# Nanobody variants against a DUF2867 domain-containing protein

The target is a DUF2867 domain-containing protein from Gammaproteobacteria, possibly just one domain of it.

Target sequence: MTLPSQSGIHSLSKDAYFFDSYSTTIPYRNQSALDVYFVLVKETPSWVNRLMALRNQIVSYLGLKNLGHMADIDVHKPSTAYQVGDKVGIFSIYAVSHQEIILEDRDKHLDVRVSFFVEPDGETATVHASTVVQVKNWLGKLYMFFVAPVHKVIVPTSLKKLQYAENQR

Starting nanobody (VHH) sequence: EVQLVESGGGVVQPGGSLRLSCAASGFTLSNYFNYWYRQAAGIERELIASIIPHGVANYVDSVKGRFTISRDNSENTMYLQMNSLRAEDTGLYYCATDLRTKYDSRPVWGQGTLVTVSS

Co-folded model of the target and the binder:
């Protein structure tokens, strides 16, 4: 398993504690990576939101920050108005282009970076969802031990939901 | 009003080095994804290196360990240090920046600077 070589976070996987990448194919209508991310967040299943609520409750005891809700997005702000450092749901923008959005969440135990990279091929595009985690201490390792199996279910499921939603447009 | 200008190309022997520059005007280079592409005669442009706003660099395998992309934010200029040059590195080198618009996904390109590696 490797990250897409053209992704801006590809080199970060060398020293990562955890990394993965999943992909799906969607119809391409010149949508940006951030547009794709907004659809993905909108289609987030309710069970994922409930897991995030449980996570937030537990992490208050461990000194990790409450991330809020994944759908906490300003629907009136156009995708082209987002810049590095802006919040998008539970993440902040680490880097952004038309084809790739890199999101991050950093705290004292670990750094998470997530990339959505849209790779057009004519009338379709491959959407790559890649994750790189760098841990800072043993609590970060412990958190990842429990979260990684759930993450490996959530990301492919979300990409299937994204693909379904994009096919209906 | 927005512009990228490459410089630093020339003729060099195999094993030699060159440093290419890409000066940006009309926008702040460090806010965007920046790229170096090259084009050899008769083939399409190929991406060879990229650098994102936080300075993380990525390279294709054919140039890893030989080329280094960097950026000087105070000069609004990007660089490509090319070492251990080979004949197959000959071509036009372009810089590009994805300025990101919802309605136009094409990058801004420079004019290109020629690199010739020959004995």
């Amino acid at each position: 398993m490797t990250l897409p070589s053209q992704s801006g976070i590809h080199s970060l996987s060398k020293d990562a504690y955890f990394f993965d990448s999943y992909s799906t194919t969607i119809p391409y209508r010149n949508q940006s990576a951030l547009d794709v991310y907004f659809v993905l967040v909108k289609e987030t299943p309710s069970w994922v939101n409930r897991l995030m609520a449980l996570r937030n409750q537990i992490v208050s005891y461990l000194g990790l920050k409450n991330l809020g809700h994944m759908a906490d997005i300003d629907v009136h702000k156009p995708s082209t108005a987002y810049q590095v450092g802006d919040k998008v749901g539970i993440f902040s923008i680490y880097a952004v282009s038309h084809q790739e959005i890199i999101l991050e969440d950093r705290d004292k135990h670990l750094d998470v970076r997530v990339s959505f990279f849209v790779e057009p091929d004519g009338e379709t595009a491959t959407v790559h969802a890649s994750t790189v985690v760098q841990v800072k201490n043993w609590l970060g390792k412990l958190y990842m031990f429990f979260v990684a199996p759930v993450h490996k279910v959530i990301v492919p499921t979300s990409l299937k939901k994204l693909q379904y939603a994009e096919n209906q447009r | 009003e927005v512009q990228l200008v490459e410089s630093g190309g020339g003729v060099v022997q195999p094993g030699g080095s060159l440093r290419l520059s890409c000066a940006a005007s009309g926008f702040t280079l460090s806010n965007y994804f920046n790229y170096w592409y090259r084009q050899a005669a008769g083939i399409e442009r190929e991406l060879i290196a990229s650098i994102i706003p936080h300075g993380v660099a990525n390279y294709v395998d054919s140039v890893k360990g030989r080329f280094t992309i960097s950026r000087d934010n105070s000069e609004n200029t990007m660089y490509l240090q090319m070492n251990s040059l080979r004949a197959e590195d000959t071509g036009l080198y372009y810089c590009a920046t994805d300025l990101r618009t919802k309605y136009d996904s094409r990058p801004v390109w420079g004019q290109g600077t020629l690199v010739t590696v020959s004995s």

The site centres on a target strand carrying Tyr94, Ala95 and Val96, the following loop at Ser97 and His98, and the strand residues Glu100 and Ile102. It extends to the target's N-terminal stretch from Gln6 to Leu12 and to a short helix around Thr80. In the starting design, the binder's CDR1 lies on the strands, CDR2 spans target Tyr94 and the N-terminal stretch, and CDR3 reaches the loop and the short helix.

Structures and effects on binding alike are computed predictions, not measurements. Residues are numbered sequentially along each chain, not by an antibody scheme. Every change is in the binder, and each mutant is built on and compared with the current lead, initially the starting design.

## 1. Phe33Asn

Phe33 in CDR1 rests against target Ala95, Val96, Ser97, Glu100 and Ile102. Replacing it with asparagine is predicted to weaken binding greatly, and the lead is unchanged. The mutant cannot be placed reliably on the target. A small polar amide probably cannot cover the largely nonpolar strand surface that the ring occupies.

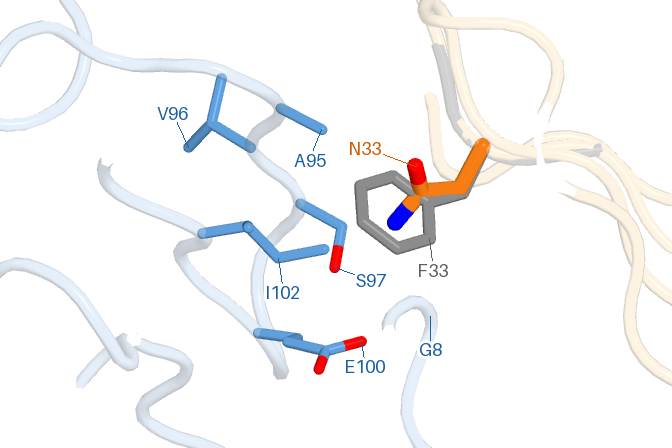
Phe33Asn overlaid on the lead's pose near target Ala95, Val96 and Ile102, with the old side chain in gray, the new one in orange and target residues in blue. Dashes in these pictures mark polar contacts in a single prediction; the description keeps to bonds found in a majority of the models.

## 2. His54Trp and Tyr103His

His54 in CDR2 lies against target Tyr94 and hydrogen-bonds to its backbone, while Tyr103 in CDR3 has no consistent partner on the target. With tryptophan at 54 and histidine at 103, the mutant is far inferior by the score and is dropped. Its binding mode is uncertain. The larger indole may not fit where histidine makes its bond, but the two changes cannot be judged separately.

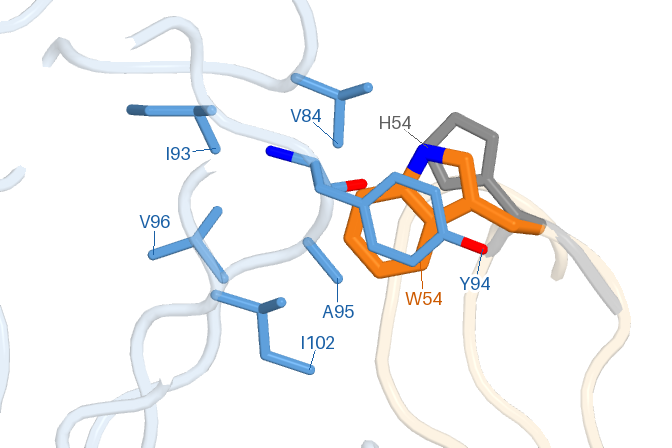
His54Trp superimposed on the lead's pose, beside target Val84, Tyr94 and Ala95.

## 3. His54Asp

Here His54 alone changes, putting aspartate in place of the ring that meets target Tyr94. The mutant is predicted to bind much more weakly and is set aside, with no dependable pose to inspect. A carboxylate offers little surface for packing and cannot donate a hydrogen bond to a backbone carbonyl, so it may fail at both of histidine's jobs.

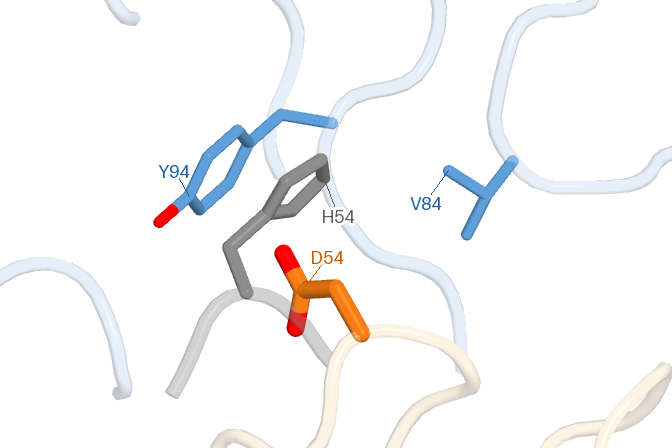
His54Asp with target Val84 and Tyr94.

## 4. Ile52Leu and His54Asn

Both of these CDR2 residues touch target Tyr94, and the changes move a branch point at 52 and exchange the ring at 54 for an amide. Together they are predicted to weaken binding sharply, so neither is kept. No clear arrangement of the complex emerges. Asparagine can mimic some of histidine's hydrogen bonding, which hints that ring shape also matters, though the leucine could equally be responsible.

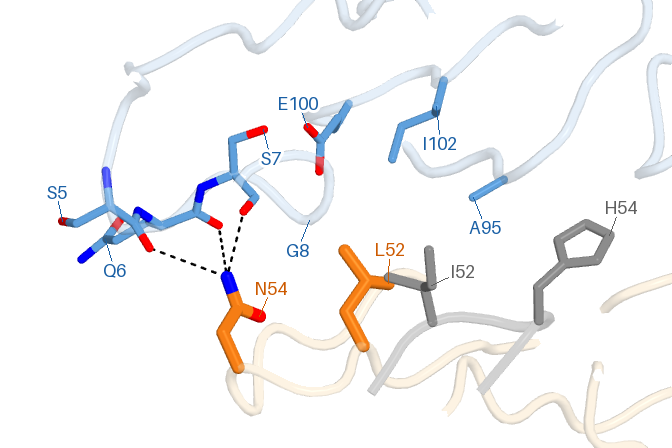
Ile52Leu and His54Asn, shown with target Gln6, Gly8, Ala95 and Ile102.

## 5. Arg100Leu

Arg100 in CDR3 hydrogen-bonds to the backbone of target Ser79, Thr80 and Tyr82, and lies along Thr80, Val96, Ser97 and His98. Leucine in its place is predicted to strengthen binding, and this mutant becomes the current lead.

Leu100 still meets target Thr80, Val96 and Ser97, but gives up the hydrogen bonds and the His98 contact. Filling this space between helix and strand seems to matter more than those bonds. Burying a charge means stripping water from it, a cost that arginine's bonds may not repay.

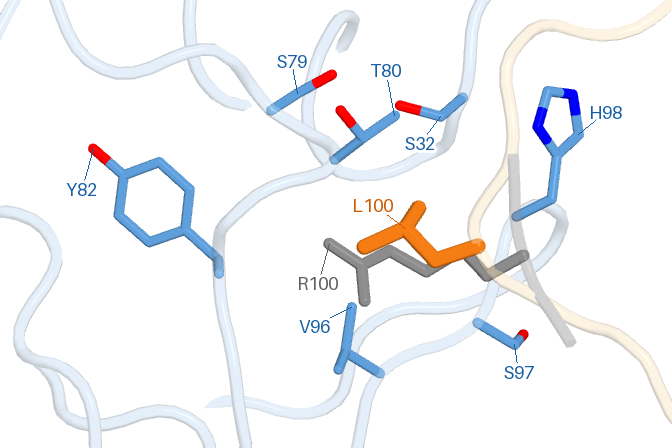
Arg100Leu among target Ser79, Thr80, Tyr82, Val96, Ser97 and His98.

## 6. Asn58Leu

Asn58 in CDR2 hydrogen-bonds to the backbone of target Gly8 and Ser11 and to the Ser11 side chain. Leucine, similar in size but nonpolar, is far inferior by the score and is not adopted. The mutant's position on the target is unresolved. The likely problem is that leucine covers these polar groups while offering them no bonding partner.

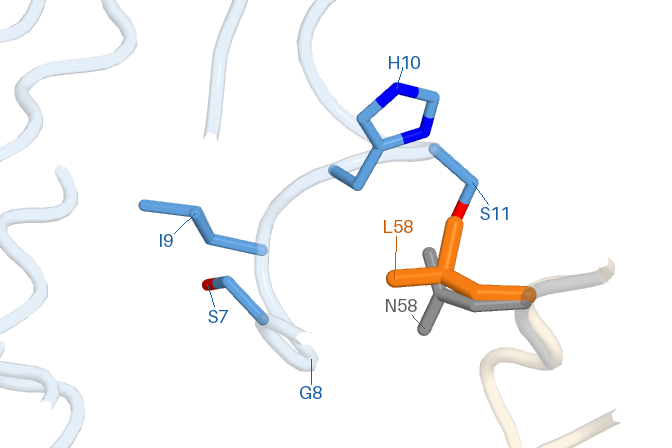
Asn58Leu laid over the lead's pose, next to target Gly8, His10 and Ser11.

## 7. His54Tyr and Asn58Thr

This mutant alters two CDR2 contacts, His54 with target Tyr94 and Asn58 with target Gly8 and Ser11. It is predicted to bind far more weakly, and the current lead stands. There is no trustworthy pose to apportion the loss. Threonine may be too short to reproduce the amide's bonds, and tyrosine too long to reproduce histidine's.

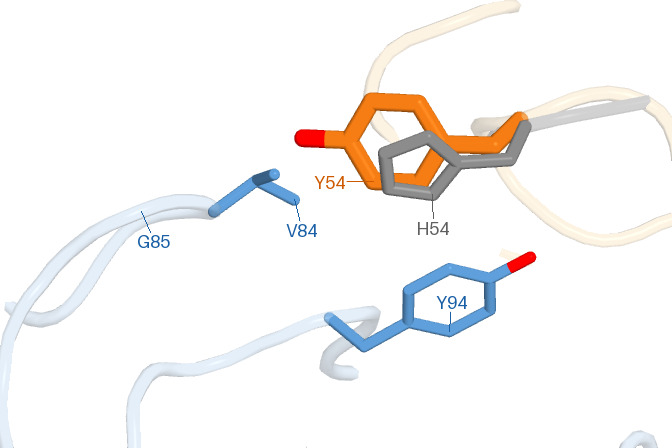
His54Tyr overlaid on the lead's pose, with target Val84, Gly85 and Tyr94.

## 8. Lys102Trp

In the current lead, Lys102 of CDR3 leans on target Thr80. A tryptophan here is predicted to weaken binding severely and is discarded. Its contacts cannot be assigned with confidence, but a rigid, bulky ring may be hard to accommodate beside the helix, where lysine can bend toward water.

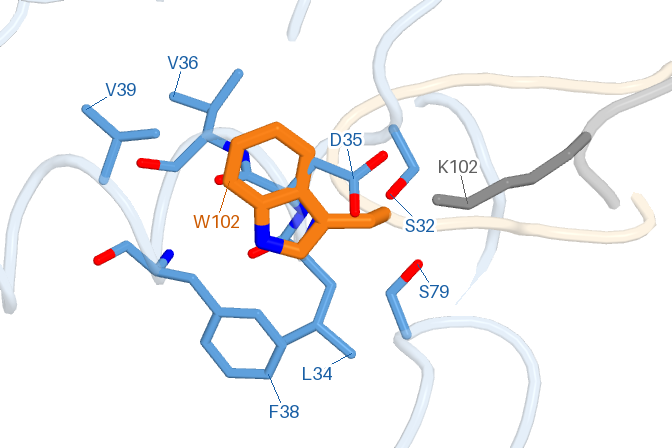
Lys102Trp placed on the lead's pose, near target Leu34, Asp35, Phe38 and Ser79.

## 9. Lys102Leu

Leucine now replaces the same lysine beside target Thr80. By the score this mutant is far inferior, and lysine stays. No reliable complex is obtained. Since leucine is much smaller than tryptophan, bulk alone is an unlikely explanation, and the loss of a polar tip may contribute.

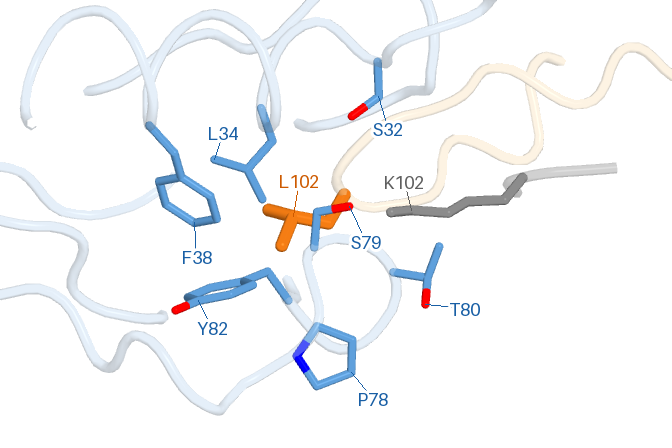
Lys102Leu superimposed on the lead's pose, with target Leu34, Ser79, Thr80 and Tyr82.

## 10. Lys102Val

Valine puts a short, branched side chain where Lys102 touches target Thr80. The mutant is predicted to bind much more weakly and is not kept, and its placement is also uncertain. With hydrophobic residues of three sizes faring alike, the position appears to prefer a flexible, polar side chain.

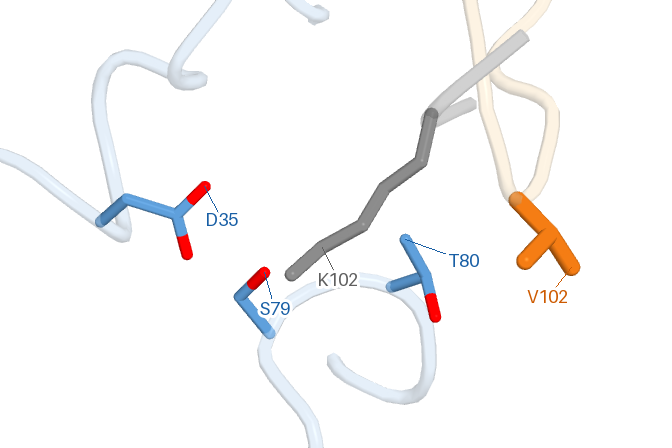
Lys102Val beside target Asp35, Ser79 and Thr80.

## 11. Phe33Met and Asp98Met

Methionine replaces both Phe33, which covers the target's strands, and Asp98 in CDR3, which in the current lead hydrogen-bonds to target Ser97 and the backbone of His98 and Gln99. The pair is predicted to weaken binding greatly and is dropped. The mutant settles into no convincing pose. Methionine has neither a flat ring nor a carboxylate's ability to accept strong hydrogen bonds, so either change could account for the result.

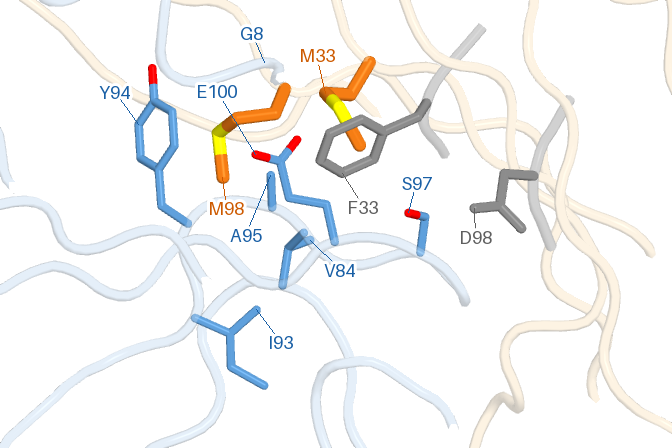
Phe33Met and Asp98Met with target Tyr94, Ala95, Ser97 and Glu100.

## 12. Val56Phe and Thr101Tyr

Val56 in CDR2 touches target Leu12, and the backbone of Thr101 in CDR3 hydrogen-bonds to target His98. Making both aromatic gives a mutant that is far inferior by the score, leaving the lead as it is. The new contacts are unknown. Either ring might crowd the interface or reshape a loop that a small branched residue supports.

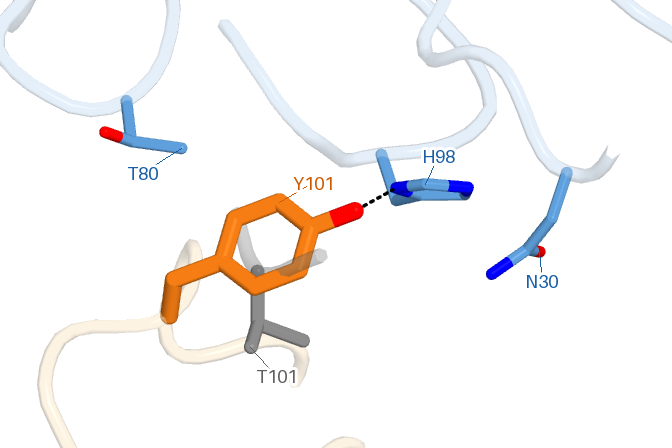
Thr101Tyr near target Asn30, Thr80 and His98.

## 13. Leu100Ser

Leu100 sits against target Thr80, Val96 and Ser97. With serine there, the nanobody is predicted to bind more weakly, so leucine is retained. Although the mutant's pose is unreliable, the result suggests that removing arginine's charge is only part of leucine's advantage, and that the side chain also needs enough bulk to fill the space.

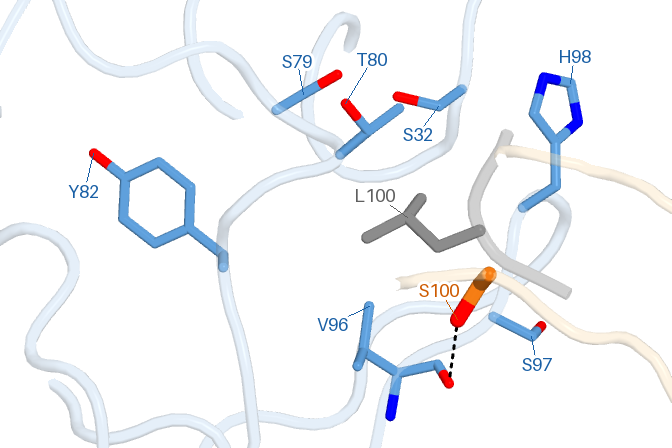
Leu100Ser among target Thr80, Tyr82, Val96 and Ser97.

## 14. Ala57Thr

Ala57 in CDR2 hydrogen-bonds to target Ser11 through its backbone. The threonine mutant is superior by the score and becomes the current lead, now carrying Thr57 and Leu100.

The backbone bond persists, no new contact appears, and binder Ile52 loses touch with target Tyr94, so the contacts do not explain the gain. One possibility is that threonine, being branched at the beta carbon, favors an extended backbone and steadies this part of CDR2.

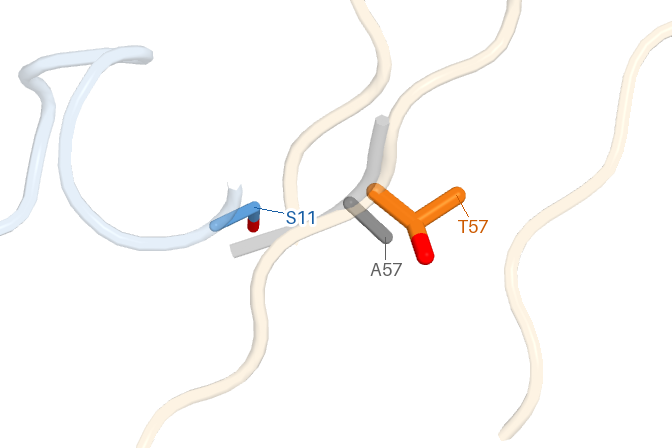
Ala57Thr with target Ser11.

## 15. Leu100Tyr and Lys102Gln

In the current lead, Leu100 contacts target Thr80, Val96 and Ser97, while Lys102 only grazes Thr80. With tyrosine and glutamine at these CDR3 positions, the mutant is predicted to bind far more tightly. It takes over as the lead and keeps Thr57.

Tyr100 preserves leucine's contacts, adds target His98 and hydrogen-bonds to the backbone of target Ser79. Gln102 rests on target Ala81 and forms a backbone-to-backbone hydrogen bond with target Thr80. Elsewhere, binder Ile52 regains target Tyr94, and binder Asp98 loses its bonds to target Ser97 and Gln99.

Tyrosine plausibly combines leucine's uncharged bulk with some of arginine's reach to the helix, while glutamine stays polar and may let the loop settle closer. The gain belongs to the pair, as neither change is tested alone on this lead.

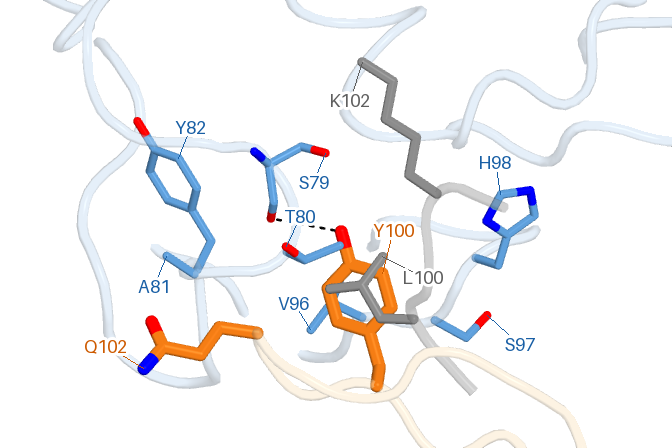
Leu100Tyr and Lys102Gln with target Ser79, Thr80, Ala81, Val96 and His98.

## 16. Thr57Ile

Thr57 meets target Ser11 through a backbone hydrogen bond, and isoleucine keeps its branching while removing the hydroxyl. Predicted binding is essentially unchanged, so the lead keeps threonine. The backbone bond remains, while binder Ile52 again parts from target Tyr94. The hydroxyl appears dispensable, which fits the idea that branching is what helps here.

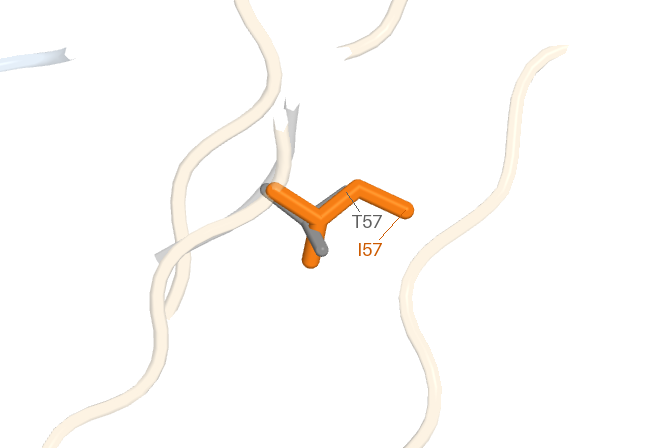
Thr57Ile, with no target residue near enough to be drawn.

## 17. Asn31Asp

Asn31 in CDR1 makes only glancing contact with target Val84, and aspartate keeps its shape while adding a negative charge. The change is predicted to weaken binding greatly and is not taken up. The mutant has no well-defined pose, and so light a contact does not explain so large a loss. The charge may be unwelcome near a nonpolar residue, or it may disturb CDR1.

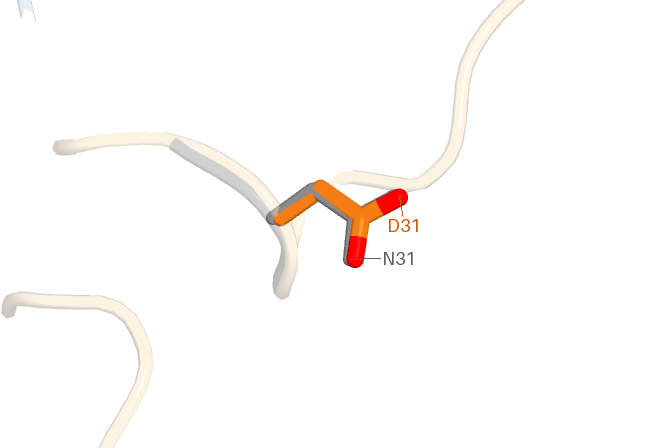
Asn31Asp overlaid on the lead's pose, with no target residue close enough to show.

## 18. Thr57Ala and Tyr100Arg

Thr57 bonds through its backbone to target Ser11, and Tyr100 bridges the target's short helix and the Val96 to His98 stretch. Returning both to their starting residues, with Gln102 still present, is far inferior by the score, and the lead holds.

Ala57 keeps the backbone bond. Arg100 bonds to the backbone of target Ser79 and Tyr82 and touches Thr80, Val96 and Ser97, but not His98. Binder Pro53 loses target Val84, and binder Gln102 loses its bond to target Thr80. Glutamine therefore seems insufficient by itself, and its bond may depend on Tyr100, although the two reversions are not separated.

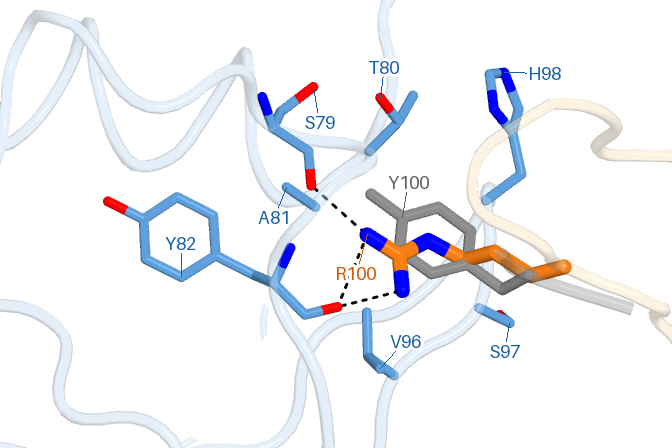
Tyr100Arg among target Ser79, Thr80, Tyr82, Val96, Ser97 and His98.

## The preferred design and what the target wants

The best design in the series is mutant 15, which differs from the start by Ala57Thr, Arg100Tyr and Lys102Gln. It is predicted to bind far more tightly than the starting design, and its interface is modelled with confidence.

Final sequence: EVQLVESGGGVVQPGGSLRLSCAASGFTLSNYFNYWYRQAAGIERELIASIIPHGVTNYVDSVKGRFTISRDNSENTMYLQMNSLRAEDTGLYYCATDLYTQYDSRPVWGQGTLVTVSS

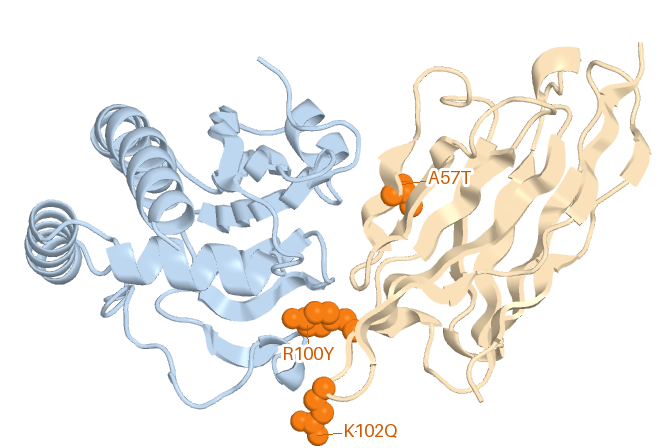
The whole final complex, with the target in pale blue, the binder in pale orange and the side chains that differ from the start as orange spheres.

In CDR1 and CDR2, the predictions favor an aromatic Phe33 over the target's strands, His54 for both packing and hydrogen bonding at target Tyr94, and Asn58, whose amide in the final design bonds to target Gly8, His10 and Ser11. Binder Ile52, Pro53 and Val56 supply compact nonpolar contacts around them. Position 57 engages the target through its backbone, and threonine and isoleucine serve about equally.

In CDR3, they favor a bulky, uncharged residue at 100, between target Thr80 and Val96. The best combination seen is Tyr100, which also reaches the helix backbone, with a flexible, polar Gln102.

The predictions argue against asparagine at binder position 33, aspartate at 31 or 54, leucine at 58, serine or arginine at 100, and hydrophobic residues at 102. Other replacements of His54, methionine at 33 and 98, and aromatic rings at 56 and 101 also warrant caution, though the evidence against them comes only from paired changes.